Designing an antibody Fv against a DUF2767 family protein from Rouxiella

The target was a small Rouxiella protein of the DUF2767 family, possibly a single domain of it, with this sequence: MKNSKKEILHSDACRLIGEAALSFAMKGIEADKKSIANFFGKELSEDLSTDSYRKELLTYTIGLLQEPDEKF

The binder was an antibody Fv whose heavy and light variable domains began as: VH: EVQLLESGGGLVQPGGSLRLSCAASGFDLEDYSMSWVRQAPGKGLEWVSAISDNNGYTYYADSVKGRFTISRDNSKNTLYLQMNSLRAEDTAVYYCVKPPYDYGDDDDDQGKSWGRGTTVTVSS VL: QSVLTQPPSVSEAPGQRVTIACSGSSSLPDWTLFSWYQQLPGKAPTLLIYYNNDRPSGVSDRFSGSKSGTSASLAISGLQSEDEADYYCAAYIIKNGSLVFGGGTKVTVL

The site was mostly helical, taking in target Lys5, Lys6 and Leu9 and parts of the stretch from Gly41 to Pro68. Binder residues carry the prefix H: or L: for the heavy or light chain, target residues carry none, and numbering is sequential along each chain. All structures and effects on binding were predicted computationally, not measured.

The first design combined H:Asn55Arg/H:Asp102Asn/H:Tyr103Phe. In CDR-H2, H:Asn55 had hydrogen bonded to Glu67. In CDR-H3, H:Asp102 had no stable contact, and H:Tyr103 only grazed Lys5 and Glu56. Predicted affinity was higher than at the start, and all three substitutions were carried forward.

H:Arg55 formed a salt bridge with Glu67, H:Asn102 brushed Glu56, and H:Phe103 settled against Leu9, Glu56, Thr59 and Tyr60, while L:Trp31 lost contact with Ile62. Losing a hydroxyl may have let the ring sit in a partly nonpolar patch, and the new charge pair may also have helped, but the credit could not be divided.

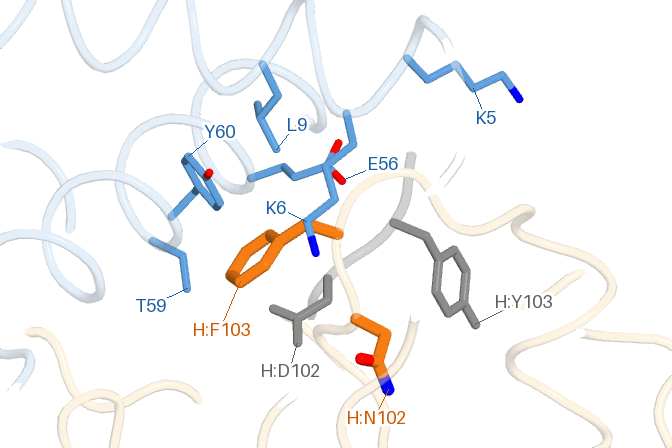
H:Tyr103Phe and H:Asp102Asn near target Leu9, Glu56, Thr59 and Tyr60, with old side chains gray, new ones orange and target residues blue. Throughout, dashed lines are the polar contacts of just the one model drawn; only those that persist from model to model count as bonds in the text.

The second design made H:Gly111Glu in CDR-H3, where the glycine had no lasting contact with the target. It was computed to be unfavorable relative to the best design so far. The glutamate found no partner either, and H:Phe103 traded Tyr60 for Lys5. Glycine permits unusual backbone angles, so the loop may have been strained, but the contacts gave no clear explanation.

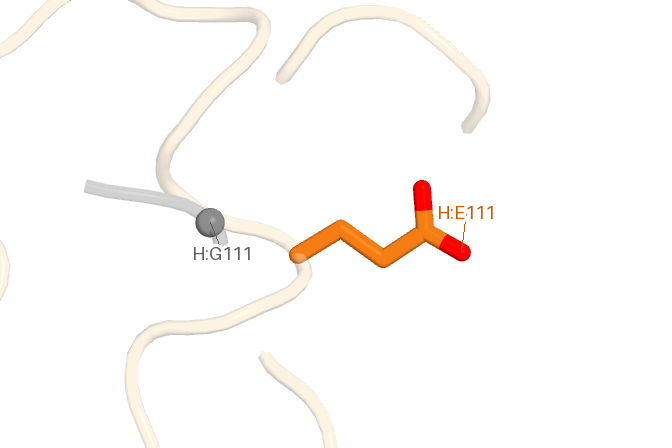
H:Gly111Glu, with no target residue near enough to be drawn.

H:Tyr32Asp replaced a CDR-H1 tyrosine that lay against Lys2 and hydrogen bonded to it. Predicted affinity was about unchanged, and the substitution was not kept. The aspartate did not engage Lys2, suggesting that this contact was dispensable. H:Phe103 again traded Tyr60 for Lys5, so that shift alone probably did not explain the preceding loss.

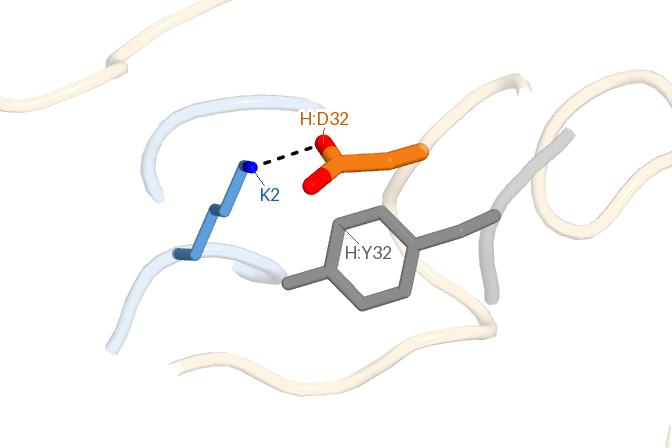
H:Tyr32Asp beside target Lys2.

Next came H:Asp31Leu/H:Phe103Leu/L:Tyr51Phe. H:Asp31 in CDR-H1 had skimmed Lys6, and H:Phe103 had covered Leu9, Glu56, Thr59 and Tyr60. L:Tyr51 in CDR-L2 had rested on Lys55 and Thr59, with a backbone hydrogen bond to Lys55. The combination had lower predicted affinity and was dropped.

H:Leu31 made only glancing contact with Lys2, Asn3 and Lys6. H:Leu103 met Lys5, Leu9, Tyr53 and Glu56, leaving Thr59 and Tyr60. L:Phe51 lay against Lys55 and Glu56, without the hydrogen bond or the Thr59 contact. Poorer coverage around Thr59 was a plausible cause, though no single substitution could be blamed.

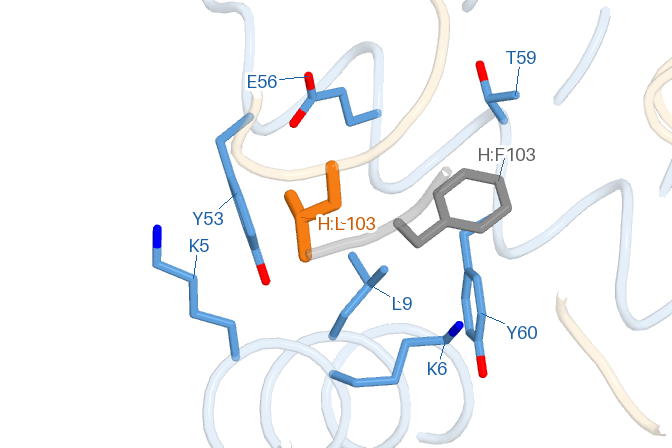
H:Phe103Leu among target Lys5, Leu9, Tyr53, Glu56, Thr59 and Tyr60.

L:Leu33Lys changed a CDR-L1 leucine that sat against Leu44 and Thr59. It was computed to be strongly unfavorable and was discarded. The binder could no longer be placed reliably, so new contacts could not be assigned. Burying a charge costs it its surrounding water, and this largely nonpolar spot probably offered nothing in return.

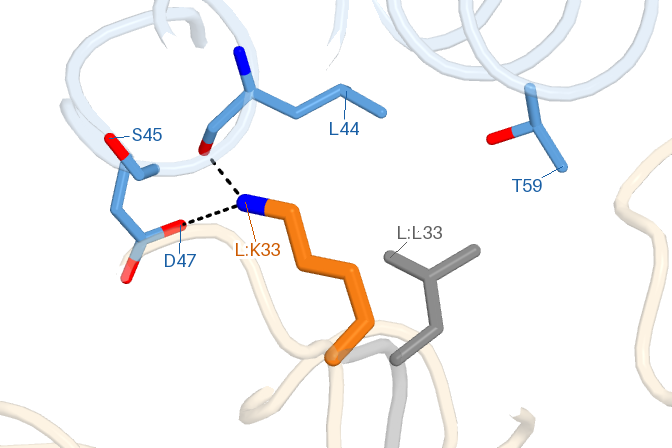
L:Leu33Lys with target Leu44, Ser45, Asp47 and Thr59.

In CDR-L2, L:Asp54Lys reversed the charge of a residue that hydrogen bonded to Ser52 and formed a salt bridge with Lys55. Predicted affinity was lower, so the aspartate stayed. The new lysine lay close to target Lys55, and the likely reason was that an attraction had become a repulsion.

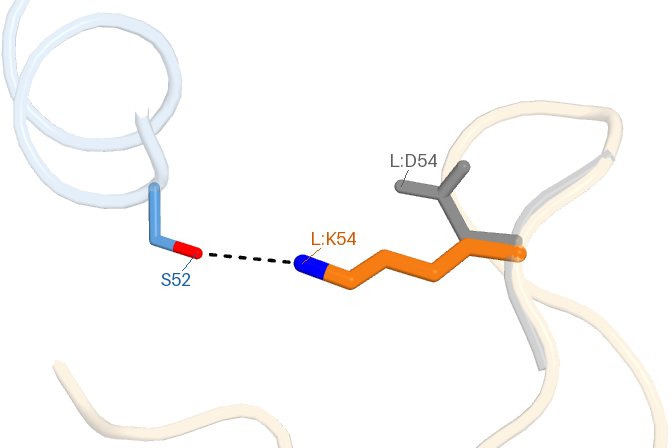
L:Asp54Lys near target Ser52, with the old binder laid onto the new pose.

The seventh design was L:Trp31Leu/L:Leu33Gln/L:Asn53His. In CDR-L1, L:Trp31 had lain across Asn38, Gly41 and Leu44, and L:Leu33 against Leu44 and Thr59. L:Asn53 in CDR-L2 had hydrogen bonded to Lys55. Predicted affinity was far lower, and none of the three was kept. No dependable binding geometry emerged. A polar residue in place of L:Leu33 was a reasonable suspect, given the lysine result, but either accompanying substitution could have contributed.

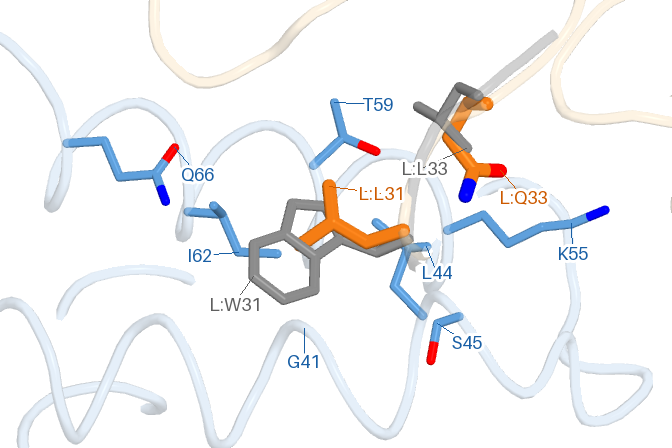
L:Trp31Leu and L:Leu33Gln with target Gly41, Leu44, Thr59 and Ile62.

L:Tyr51Lys exchanged the tyrosine that rested on Lys55 and Thr59 and made a backbone hydrogen bond to Lys55. This was computed to be highly unfavorable and was set aside. The predicted complex was too uncertain to read. Presumably a flexible chain could not replace the ring's flat packing surface, and its charge was poorly suited to a place beside Lys55.

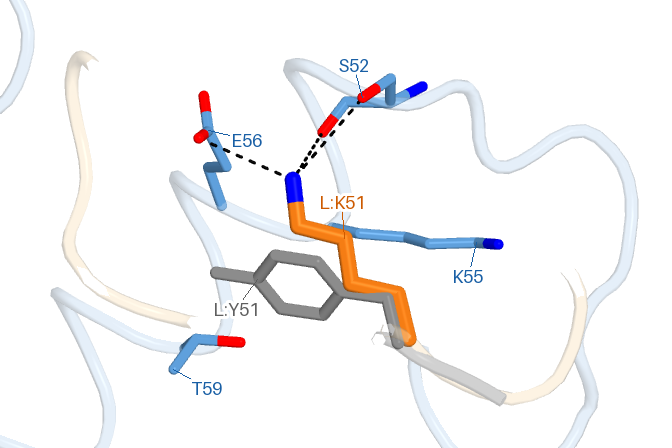
L:Tyr51Lys with target Ser52, Lys55, Glu56 and Thr59.

L:Gly97Leu added a side chain at a CDR-L3 position with no persistent target contact. The substitution was computed to be favorable and became part of the best design so far. The leucine made no stable contact itself, but H:Arg55 now also packed against Glu67. An indirect effect on the shape or rigidity of the loops was possible, although the contacts did not establish one.

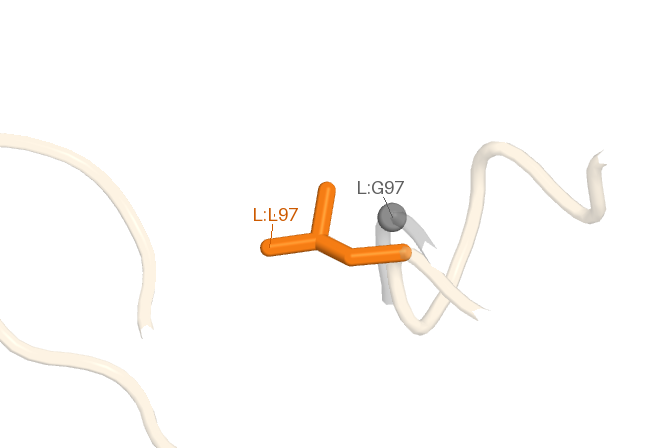
L:Gly97Leu, with no target residue within drawing range.

On this background, H:Tyr59Trp enlarged a CDR-H2 residue that lightly touched Pro68. Predicted affinity came out lower, and the tyrosine was retained. The tryptophan had no consistent target contact, and L:Tyr51 lost its packing against target Thr59. The bulkier ring may have nudged the binder out of its fit.

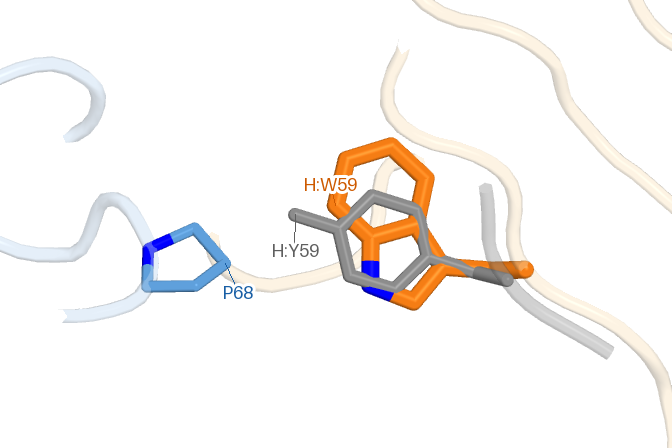
H:Tyr59Trp beside target Pro68.

L:Asp54Glu lengthened the acidic side chain that engaged Ser52 and Lys55. The change was computed to be roughly neutral and was not adopted. Glutamate preserved the hydrogen bond and the salt bridge and also packed against both partners. Taken with the lysine variant, this suggested that charge mattered here more than length, and that extra contacts need not raise predicted affinity.

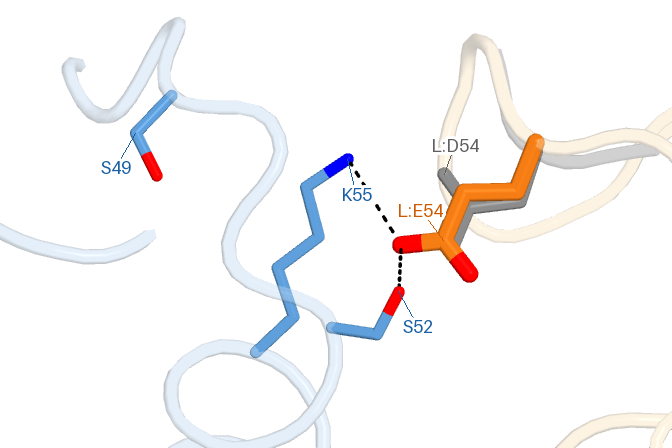
L:Asp54Glu with target Ser49, Ser52 and Lys55.

The twelfth design applied L:Tyr51Lys to the binder now carrying L:Leu97, again replacing the ring that lay on Lys55 and Thr59. Predicted affinity was much lower, and the tyrosine stayed. As before, there was no trustworthy pose, so the CDR-L3 change had apparently not eased the dependence on this position.

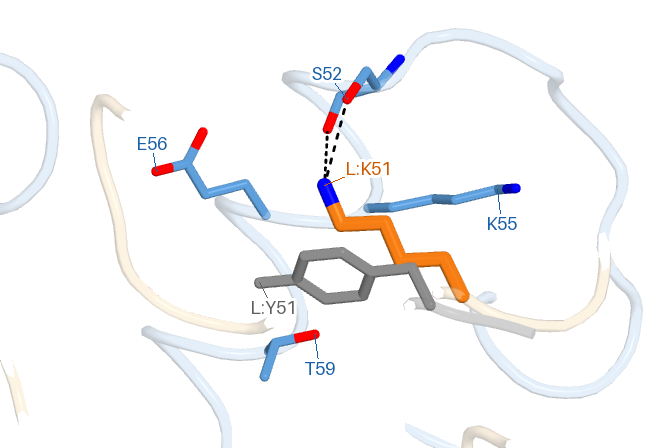
L:Tyr51Lys among target Ser52, Lys55, Glu56 and Thr59.

H:Glu30Tyr swapped an acid for an aromatic residue at a CDR-H1 position with no regular target contact. Predicted affinity hardly moved, and the glutamate was kept. The tyrosine also failed to engage the target, as would be expected of a position outside the interface.

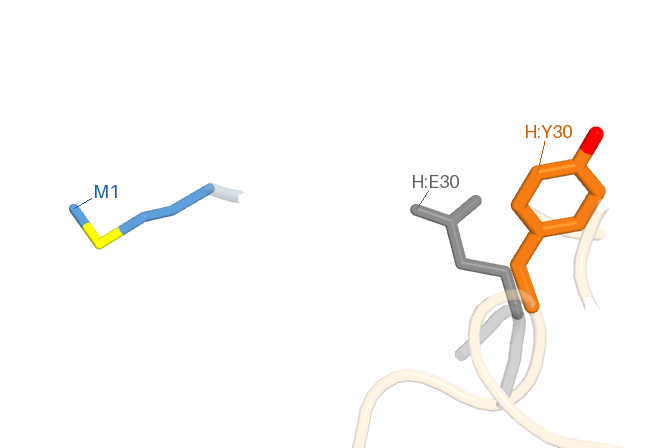
H:Glu30Tyr with target Met1.

L:Tyr51Glu put a negative charge in place of the tyrosine lying against Lys55 and Thr59. It was computed to be very unfavorable and was rejected. The binder's placement was again unreliable. Glutamate might have paired with Lys55, yet both charges fared badly here, so repulsion could not be the whole explanation. More likely, the position needed an uncharged ring to cover Thr59 and the hydrocarbon part of Lys55.

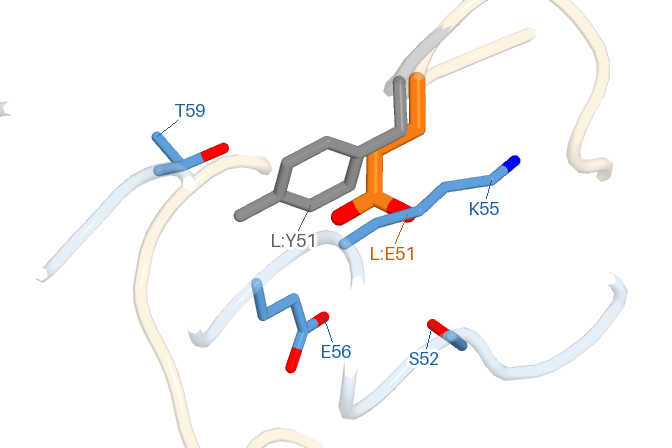
L:Tyr51Glu with target Ser52, Lys55, Glu56 and Thr59.

Another design joined H:Tyr59His/H:Gly104Leu/L:Ile94Lys. H:Tyr59 had grazed Pro68, H:Gly104 in CDR-H3 had made a backbone hydrogen bond to Glu56, and L:Ile94 in CDR-L3 had sat against Thr59 and Ile62. Predicted affinity was far below that of the best design so far, which therefore stood. No credible arrangement of the complex was found. A lysine facing Ile62 could have meant another buried charge, and leucine could have crowded the backbone near Glu56, but the substitutions were not tested separately.

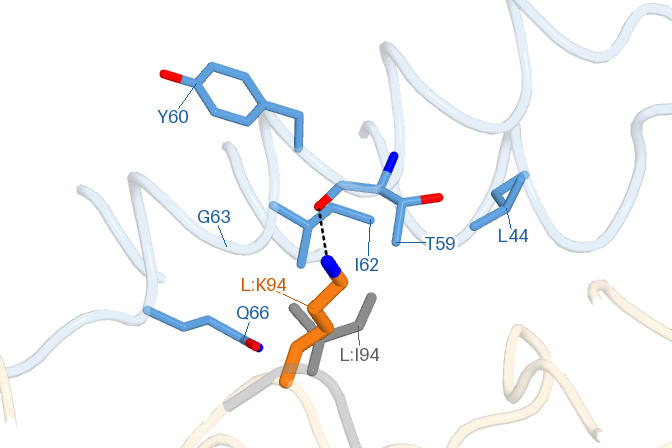
L:Ile94Lys with target Leu44, Thr59, Ile62 and Gln66.

L:Trp31Ser put a small polar residue in place of the CDR-L1 tryptophan that spanned Asn38, Gly41 and Leu44. Predicted affinity was higher, and the substitution was kept. The serine only brushed Gly41, Leu44 and Ile62, but framework residue L:Lys67 gained a hydrogen bond to Ser45, while H:Arg55 and H:Tyr57 stopped packing against target Glu67. Removing the large ring may have let the light chain seat more comfortably against the target helix.

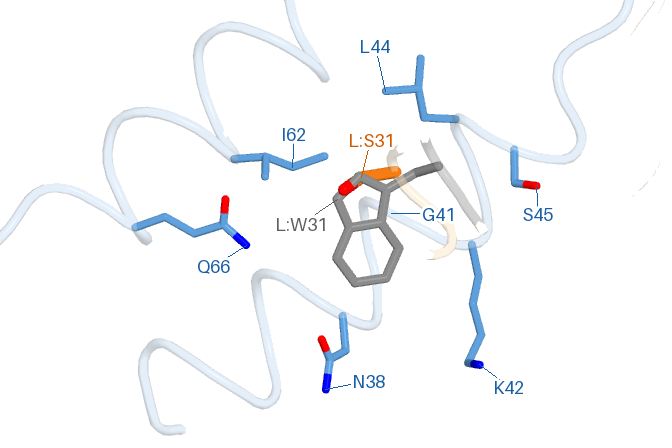
L:Trp31Ser with target Asn38, Gly41, Leu44, Ser45 and Ile62.

This was the best design overall, carrying H:Asn55Arg/H:Asp102Asn/H:Tyr103Phe/L:Trp31Ser/L:Gly97Leu. Its interface was modelled with confidence, and its predicted affinity was far higher than at the start. Its sequence was: VH: EVQLLESGGGLVQPGGSLRLSCAASGFDLEDYSMSWVRQAPGKGLEWVSAISDNRGYTYYADSVKGRFTISRDNSKNTLYLQMNSLRAEDTAVYYCVKPPYNFGDDDDDQGKSWGRGTTVTVSS VL: QSVLTQPPSVSEAPGQRVTIACSGSSSLPDSTLFSWYQQLPGKAPTLLIYYNNDRPSGVSDRFSGSKSGTSASLAISGLQSEDEADYYCAAYIIKNLSLVFGGGTKVTVL

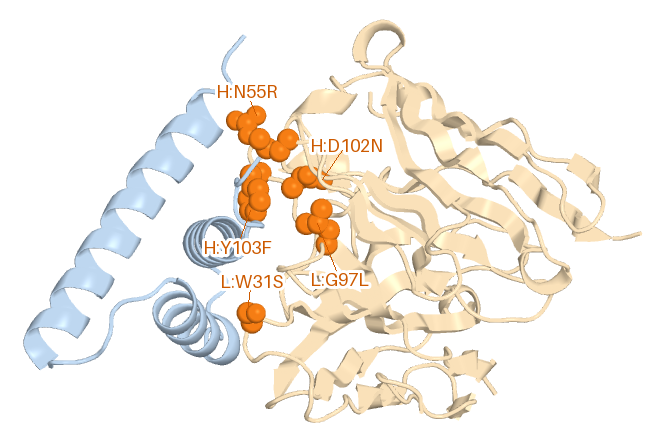
The whole final complex, with the target pale blue, the binder pale orange and side chains that differ from the start as orange spheres.

Against this target, the predictions favored nonpolar side chains gathered around Thr59. L:Leu33 also reached Leu44, L:Ile94 reached Ile62, L:Tyr51 lay along Lys55 and Glu56, and H:Phe103 covered Leu9, Glu56 and Tyr60. The evidence was firmest for L:Leu33 and L:Tyr51, since the other two were changed only in combinations.

Around this core, the predictions favored complementary polar groups, most clearly an acid facing Lys55, as either L:Asp54 or L:Glu54. The final model also had salt bridges from H:Asp53 to Lys6 and from L:Asp30 to Lys42, and hydrogen bonds from L:Asn53 to Lys55 and the Leu48 backbone and from L:Lys67 to Ser45. L:Lys95 held Gln66 and H:Tyr57 rested on Pro68, though none of these supporting residues was varied alone. A small residue at L:31 and leucine at L:97 were preferred despite little direct contact.

The predictions argued most strongly against charged side chains in the nonpolar core. They also disfavored a positive charge facing Lys55, tryptophan at H:59 and glutamate in place of H:Gly111.